# Holding a Surface of Mixed Charge: An Antibody against a Prohead Protease

## The site and the starting antibody

How do you grip a surface where positive charge, negative charge and greasy side chains sit almost shoulder to shoulder? A binder has to answer each patch with the right chemistry, without placing like charges together.

Our target is the prohead protease from Clostridiaceae, and our binder is an antibody Fv. Everything here is computed, structures and outcomes alike: a model's prediction, not a laboratory measurement, decides how each variant fares.

Target sequence: MIMREKLKKDLFDKRITDIVANRIYLIHVPEGEECGDIYIEYMFYNKSKTDYSSNRALYRKHYIQIDIFSIGDFTDLENALEEVLQEKGYCDIESVDGFEEKTKLYTLKYRCTYKERLNA

Starting antibody, heavy and light chains: VH: QVQLKQSGPGLVQPSQSLSITCTVSGFSLKKLAVHWVRQSPGKGLEWLGVIYLYNDTSYNTPFTSRLSINKDNSKSQVFFKMNSLQSNDTAIYYCARLSGYGESGLGYWGQGTLVTVSA VL: DILLTQSPVILSVSPGERVSFSCRASQSVYDFLHWYQQRTNGSPRLLIKYASELVDGIPSRFSGSGSGTDFTLSINSVESEDIADYYCQQDFGQVWTFGAGTKLELK

Predicted complex (target, then binder):
């Protein structure tokens, strides 16, 4: 499975979609889309090969950012996202909260990694 | 124990509104969403819509103009309202919930409300 | 909207036979495909979730397989209590959809 398809499938877990519906967007909300009071954007910001054996990489490490945007409380979504990421094998999970003055949205920006095995 | 109990009138005149209340117990409407499904002889099982945890809704396309779903978390109640009923809206209406937190599949169903729209 | 097409419309079998129900989605629903049984005068009963996961309390003669667009429900030895209508349902899309159903009857 392509890593972008895996991440999309994992984010469509019912713990998340019961809060944000289908408002889970790659990179940014499409022009003209109504994004509601709470939604998610996600992106891949790097990838690298790692864990070499005989000068061949055994894994590709994907570097992922997942951003929560909300007009208010996002605690339930924060908890749901962390549960899903841990359960589905994502590592190095960290986050930074913030606030966008232009849009008046609270933000919670997650970064995490995923190791994809390279022998198939 | 998870239960969904439905109440509301069963006989409706053409072009009138249908209102059904789904009262839930054994779980919180802040944690799990309630969905609405109907079953009719002509169209079988149809998903009608959902109210999400933060009160957003999604409705099946044919119903977007006449369906309204609301809830009161403190009363553990979900309110289904559909306007402009016609004879082909005669069906059994269900409220339903997913099998569990983070689970898919509608595992819990209300008892159903038979709604007859007179000719 | 994601269309689910079930086939056949009716399955007629003898007790003890193996039977299979088909469900085809108009686009990928990954494994977000679930199977329900409905007996006469009953509410739908969830049998299989996530295409292949047997729900607690459902007899082990039921099984499910498939992913993406093509899905199968199987009963490996049909019993008289299995006489019912069977529906597939997807919950990947924003609009959830059911198949039209397959009726299982005994010869």
């Amino acid at each position: 499975m392509i890593m972008r398809e895996k991440l999309k499938k994992d984010l469509f877990d019912k713990r998340i979609t019961d809060i944000v519906a289908n408002r889970i967007y790659l990179i940014h909300v499409p022009e003209g889309e109504e994004c509601g009071d709470i939604y998610i954007e996600y992106m891949f910001y790097n990838k690298s090969k790692t864990d070499y054996s005989s000068n061949r990489a055994l894994y590709r490490k994907h570097y992922i950012q997942i951003d929560i945007f909300s007009i208010g409380d996002f605690t339930d979504l924060e908890n749901a996202l962390e549960e899903v990421l841990q359960e589905k094998g994502y590592c190095d999970i960290e986050s930074v909260d913030g606030f966008e003055e232009k849009t008046k949205l609270y933000t919670l920006k997650y970064r995490c990694t995923y190791k994809e095995r390279l022998n198939a | 124990q998870v239960q969904l109990k439905q109440s509301g009138p069963g006989l409706v005149q053409p072009s009138q509104s249908l209102s059904i209340t789904c009262t839930v117990s054994g779980f919180s409407l802040k944690k799990l969403a309630v969905h609405w499904v109907r079953q009719s002889p002509g169209k079988g099982l149809e998903w009608l819509g959902v109210i999400y945890l933060y009160n957003d809704t999604s409705y099946n396309t044919p119903f977007t103009s006449r369906l309204s779903i609301n809830k009161d978390n403190s009363k553990s109640q979900v309110f289904f309202k559909m306007n402009s009923l016609q004879s082909n809206d005669t069906a059994i209406y269900y409220c339903a919930r997913l099998s569990g937190y983070g689970e898919s599949g509608l595992g819990y169903w209300g008892q159903g409300t038979l709604v007859t729209v007179s000719a | 909207d994601i269309l689910l097409t079930q086939s056949p419309v009716i399955l007629s079998v003898s007790p003890g036979e193996r039977v299979s129900f088909s469900c085809r989605a108009s686009q990928s629903v990954y494994d977000f495909l679930h199977w329900y049984q409905q007996r006469t005068n009953g509410s739908p009963r969830l049998l299989i979730k996530y295409a292949s996961e047997l729900v607690d309390g459902i007899p082990s003669r039921f099984s499910g397989s498939g992913s993406g667009t093509d899905f199968t429900l199987s009963i490996n030895s049909v019993e008289s209590e299995d006489i019912a209508d069977y529906y597939c349902q997807q919950d990947f899309g924003q609009v959830w959809t059911f198949g039209a159903g397959t009726k299982l009857e005994l010869k």

Residues are numbered sequentially along each chain. On the target, Lys9 and Lys14 bring positive charge, Asp18 and Asp76 negative charge, and Phe12, Ile19 and Ile38 greasy surface. The starting heavy chain reaches Asp18, Ile19 and Asp76 with its second loop, and Lys14 and Arg15 with its third. The light chain covers Lys9, Phe12, Lys14 and Asn22. This antibody is our first current lead.

## Light-chain loops and the heavy-chain second loop

Trial 1 is light-chain Phe92Leu. Provided this substitution is present, the binder's hold on the target is predicted to stay about the same. Phe92, in the third light-chain loop, packs on target Phe12, and Leu92 does too. Presumably either greasy side chain suits this greasy neighbor. The current lead stays as it was, with Phe92.

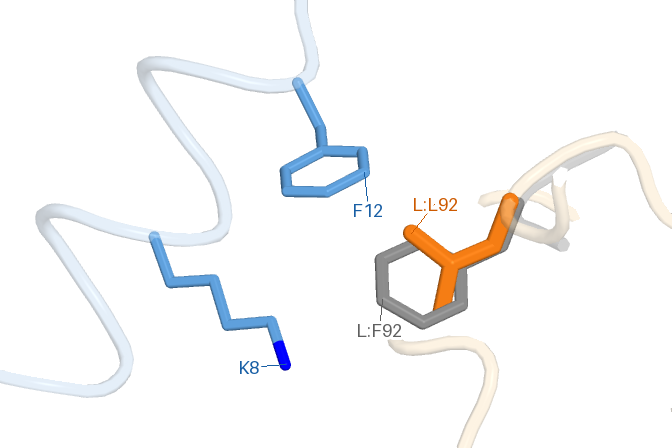
Light-chain Phe92Leu, with the old side chain in gray, the new one in orange, and target residues Lys8 and Phe12 in blue. In every panel, a dashed line is a polar contact in that particular model; only those that persist from model to model count as bonds in the text.

Trial 2 pairs heavy-chain Tyr54Arg + light-chain Tyr30His. It is binding to the target that is assessed, and the variant is predicted to bind more strongly than the current lead. Heavy-chain Tyr54 packs on target Ile19 and Ile38 and hydrogen-bonds to Asp76. Arg54 keeps Ile38, forms a salt bridge with Asp76 and hydrogen-bonds to the backbone of Asp73. Light-chain His30 still packs on Lys9, as Tyr30 did. The new charge pairing may help, but the trial cannot separate the two substitutions. Both carry forward in the new current lead.

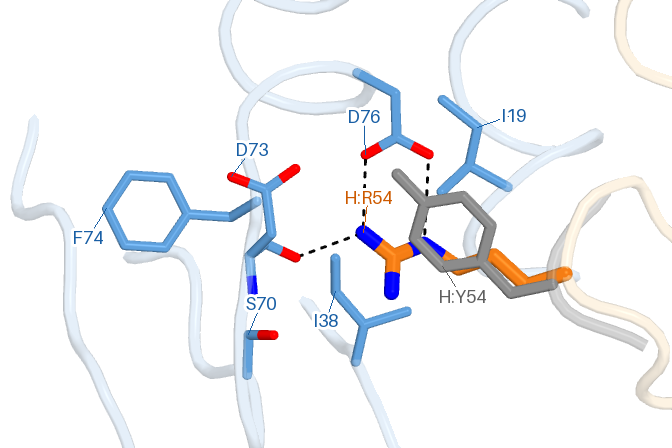
Heavy-chain Tyr54Arg beside target residues Ile19, Ile38, Ser70, Asp73, Phe74 and Asp76.

Trial 3 is light-chain Asp31Gln + Gln94Tyr. As a variant of the current lead, it is predicted to be a far weaker binder of the target. Asp31 has a salt bridge with target Lys9; the uncharged Gln31 only packs there. Tyr94 still packs on Asn22 but loses the hydrogen bond Gln94 made. Contacts from light-chain Phe32 and Phe92 to Phe12, and from heavy-chain Ser104 to Lys14, also vanish. Losing the charge pair is a plausible cause, though the blame can't be divided. The lead is unchanged.

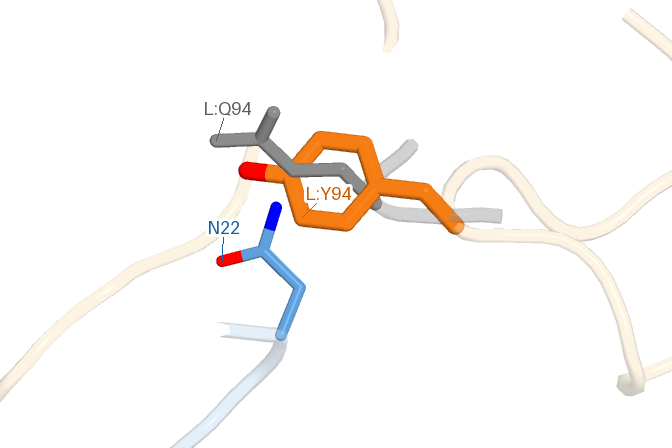
Light-chain Gln94Tyr beside target residue Asn22.

## The heavy-chain second and third loops

Trial 4 is heavy-chain Arg54Leu + Ser104Leu. Evaluated together, they give a binder predicted to bind far more weakly than the current lead. In the lead, Arg54 holds Asp76 and the Asp73 backbone, while Ser104, in the third loop, packs on Lys14. For the variant, the model settles on no reliable placement, so we have no new contacts to read. Leucine cannot replace arginine's charge, which may matter here, but two substitutions moved at once. The lead stands.

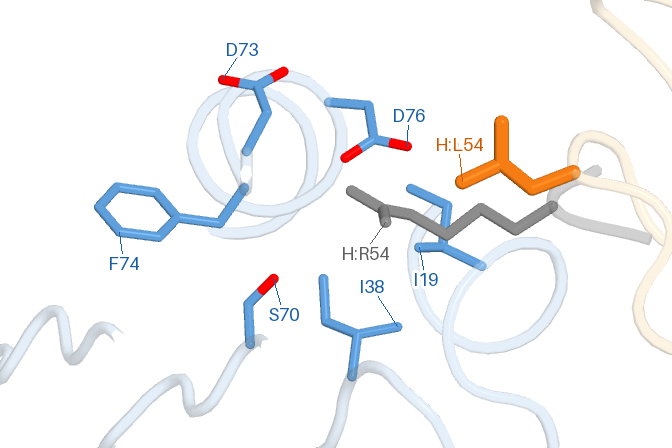
Heavy-chain Arg54Leu, laid onto the earlier design's pose, beside target residues Ile19, Ile38, Ser70, Asp73, Phe74 and Asp76.

Trial 5 is heavy-chain Arg54Met, alone. This substitution is expected to lower affinity for the target sharply. Again the predicted pose is too uncertain to show what Met54 touches. What goes is a positive charge that had faced Asp76, and methionine, though long, is uncharged. Here position 54 is isolated, so the decline belongs to this substitution. Arg54 remains in the lead.

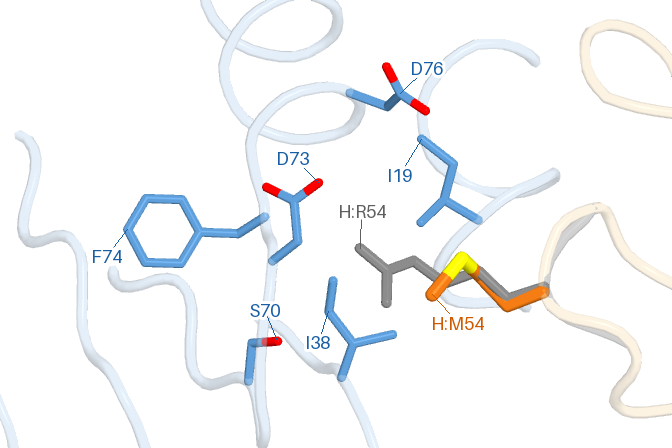
Heavy-chain Arg54Met beside target residues Ile19, Ile38, Ser70, Asp73, Phe74 and Asp76.

Trial 6 is heavy-chain Tyr101Gly. Provided it is present, the binder's hold on the target is predicted to loosen greatly. Tyr101, in the third loop, packs on target Arg15 and hydrogen-bonds to Glu83. Glycine has no side chain to do either, which likely explains much of the loss, although the variant's own pose is unresolved. The lead keeps Tyr101.

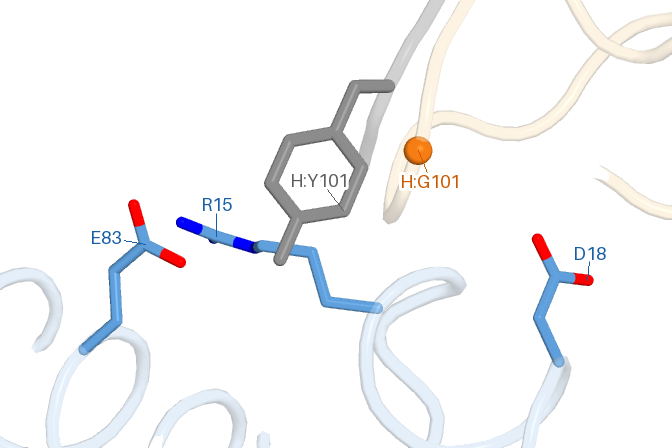
Heavy-chain Tyr101Gly, laid onto the earlier design's pose, beside target residues Arg15, Asp18 and Glu83.

## Back and forth between the chains

Trial 7 is light-chain Asp91Tyr. It is binding to the target that is assessed, and this variant is predicted to bind far less strongly than the current lead. Asp91, in the third light-chain loop, packs on Lys14, forms a salt bridge with it, and adds a hydrogen bond from its own backbone. Tyrosine is bulkier and carries no negative charge to offer that lysine, a reasonable suspect even without a trustworthy new pose. Asp91 stays.

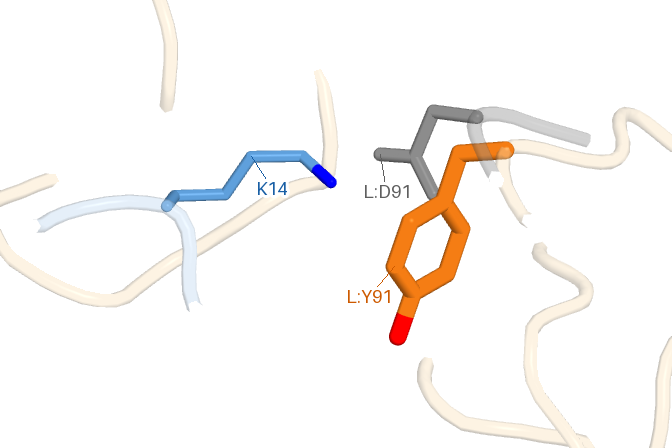
Light-chain Asp91Tyr, laid onto the earlier design's pose, beside target residue Lys14.

Trial 8 is light-chain Asp31Tyr + Phe92His. As a variant of the current lead, it is predicted to be a much weaker binder of the target. Asp31 pairs with Lys9, and Phe92 packs on Lys8 and Phe12. The replacements give up a negative charge and a greasy ring, either of which could hurt; the model offers no dependable contacts to decide between them. The lead is unchanged.

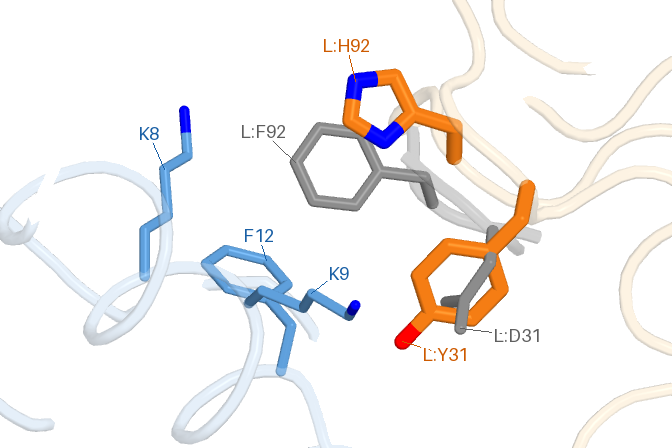
Light-chain Asp31Tyr and Phe92His beside target residues Lys8, Lys9 and Phe12.

Trial 9 is heavy-chain Tyr52Arg + Arg54Tyr. Evaluated as a pair, they give a binder predicted to bind far more weakly than the current lead. Arg52 still packs on Asp18 and Ala21, as Tyr52 does, but now sits near target Arg23, positive beside positive. Tyr54 recovers Ile19 and keeps a hydrogen bond to Asp76, but loses the salt bridge. Neighboring Leu53 also loses its backbone hydrogen bond to Asp18. Misplaced charge is a likely contributor, not a proven one. The lead stays put.

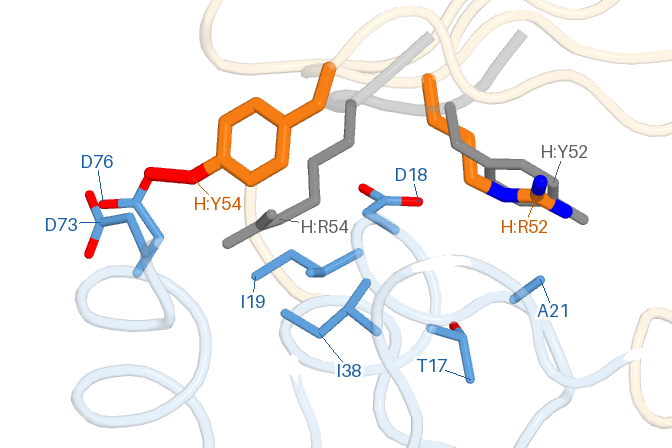
Heavy-chain Arg54Tyr and Tyr52Arg beside target residues Thr17, Asp18, Ile19, Ala21, Ile38, Asp73 and Asp76.

Trial 10 is heavy-chain Tyr101Gly + light-chain His30Tyr. The pair is expected to lower affinity for the target severely. We have already seen Tyr101Gly alone do that, probably by removing the ring that packs on Arg15. So this trial says little about position 30, where His30 packs on Lys9 in the lead, and the variant's contacts are unresolved. Neither substitution is kept.

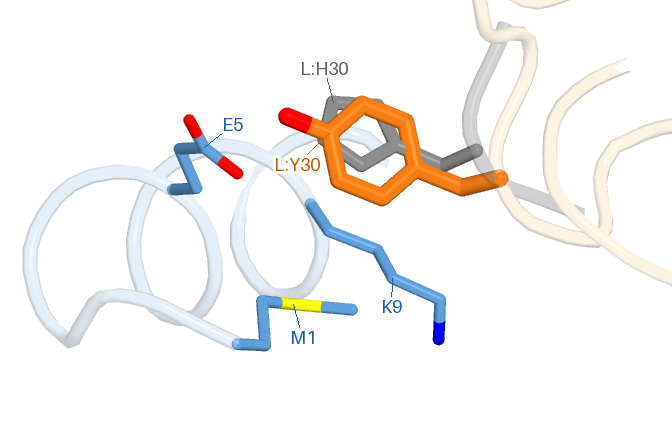
Light-chain His30Tyr beside target residues Met1, Glu5 and Lys9.

Trial 11 is light-chain Gln94Arg. Provided it is present, the binder's hold on the target is predicted to tighten. Gln94 packs on Asn22 and hydrogen-bonds to it; Arg94 shows only the packing. The contacts, then, do not explain the gain. Still, this is a single substitution, so the credit is its own, and Arg94 joins the new current lead.

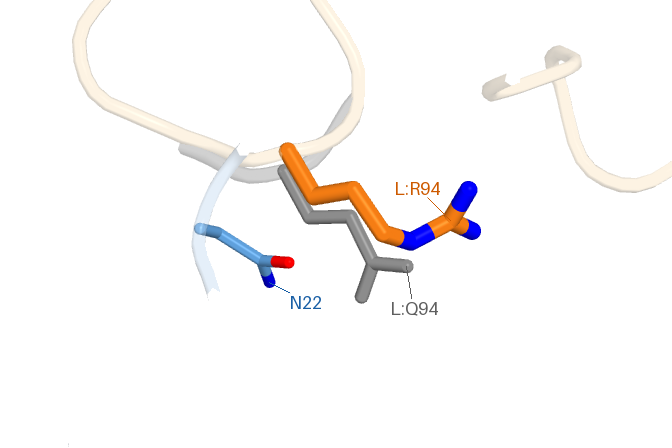
Light-chain Gln94Arg beside target residue Asn22.

Trial 12 is heavy-chain Asn55Gly + light-chain Arg94Asn. It is binding to the target that is assessed, and the variant is predicted to bind less strongly than the current lead. Position 55 has no steady target contact before or after. Asn94 packs on Asn22 and even gains a hydrogen bond, so the listed contacts do not account for the decline. Losing arginine's charge is one possibility. The lead keeps Asn55 and Arg94.

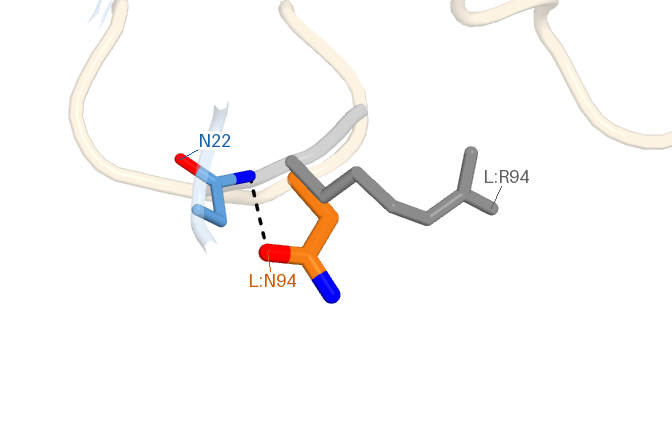
Light-chain Arg94Asn beside target residue Asn22.

Trial 13 is heavy-chain Tyr52Asn + light-chain Asp91Trp. As a variant of the current lead, it is predicted to be a far weaker binder of the target. Tyr52 packs on Asp18 and Ala21; Asp91 pairs with Lys14. Tryptophan, like the tyrosine tried earlier at 91, lacks the negative charge, which probably costs something. Asparagine's share is unknown, since no clear pose emerges. Both originals remain.

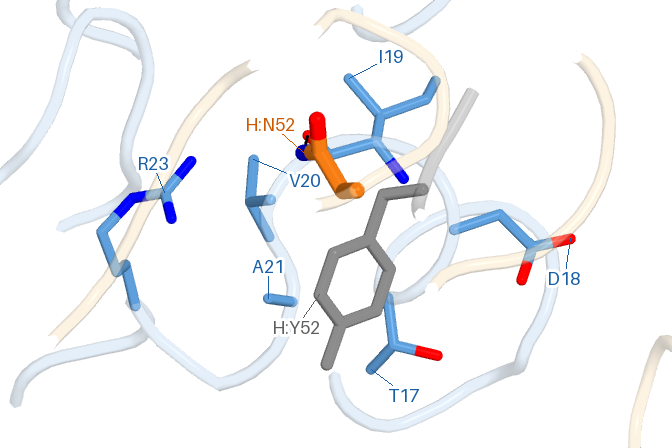
Heavy-chain Tyr52Asn beside target residues Thr17, Asp18, Ile19, Val20, Ala21 and Arg23.

Trial 14 is heavy-chain Tyr52Val + light-chain Phe92Leu + Gly93Ser. Evaluated together, they give a binder predicted to bind more strongly than the current lead. Val52 keeps the packing on Asp18 and Ala21. Leu92 still covers Phe12, shifts from Lys8 to Lys9 in its packing, and gains a backbone hydrogen bond to Lys8. Ser93 makes only glancing contact with Phe12 and Asn22. Elsewhere, heavy-chain Asp56 gains packing on Gly36 and a hydrogen bond to the backbone of Asp37, despite the like charge nearby. Against that, light-chain Asp31 loses its salt bridge with Lys9, and Asp91 its backbone hydrogen bond to Lys14. The gains may outweigh the losses, but no one substitution earns the credit. All three are carried forward.

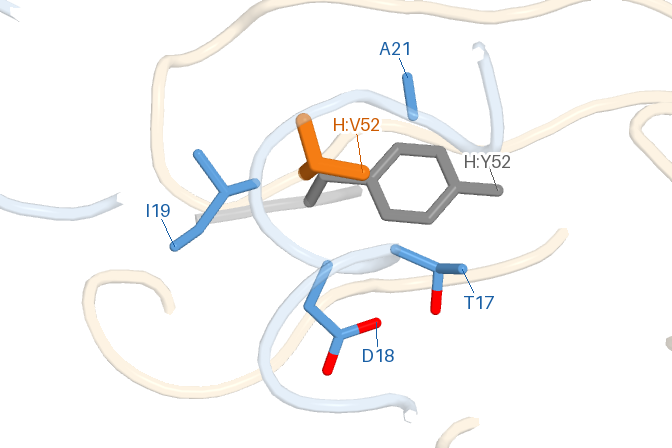
Heavy-chain Tyr52Val beside target residues Thr17, Asp18, Ile19 and Ala21.

## The design we end with

That variant is the overall best, predicted to bind far more strongly than the starting antibody. Its modelled interface is confident, and in it light-chain Arg94 forms a salt bridge with target Glu33.

Final antibody, heavy and light chains: VH: QVQLKQSGPGLVQPSQSLSITCTVSGFSLKKLAVHWVRQSPGKGLEWLGVIVLRNDTSYNTPFTSRLSINKDNSKSQVFFKMNSLQSNDTAIYYCARLSGYGESGLGYWGQGTLVTVSA VL: DILLTQSPVILSVSPGERVSFSCRASQSVHDFLHWYQQRTNGSPRLLIKYASELVDGIPSRFSGSGSGTDFTLSINSVESEDIADYYCQQDLSRVWTFGAGTKLELK

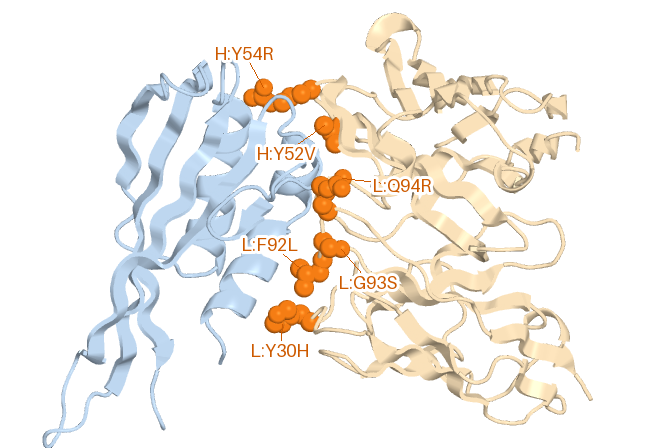
The whole final complex, with the target in pale blue, the binder in pale orange, and the side chains that differ from the start as orange spheres.

## What this target wants from a binder

The predictions favor matching each patch in kind. At heavy-chain 54, facing Asp76, they favor arginine: methionine alone fails badly, and leucine fails in company. At light-chain 91, facing Lys14, keep aspartate; tyrosine alone is costly. At heavy-chain 101, keep the tyrosine over Arg15 rather than glycine.

Light-chain 92 wants a greasy side chain against Phe12, and phenylalanine or leucine will serve; histidine appears only in a failed pair. Light-chain 94 favors arginine over glutamine, while asparagine and tyrosine there were tried only alongside other changes.

Heavy-chain 52 tolerates valine in a winning combination. Arginine and asparagine there belong to losing pairs, so treat them with caution, especially a positive charge near Arg23. Light-chain 31 is less settled: both replacements of its aspartate came in losing pairs, yet the best design does without its salt bridge. Light-chain 30 remains open between tyrosine and histidine.

Above all, avoid stripping charge from a working salt bridge, and don't judge a substitution by its contact count alone.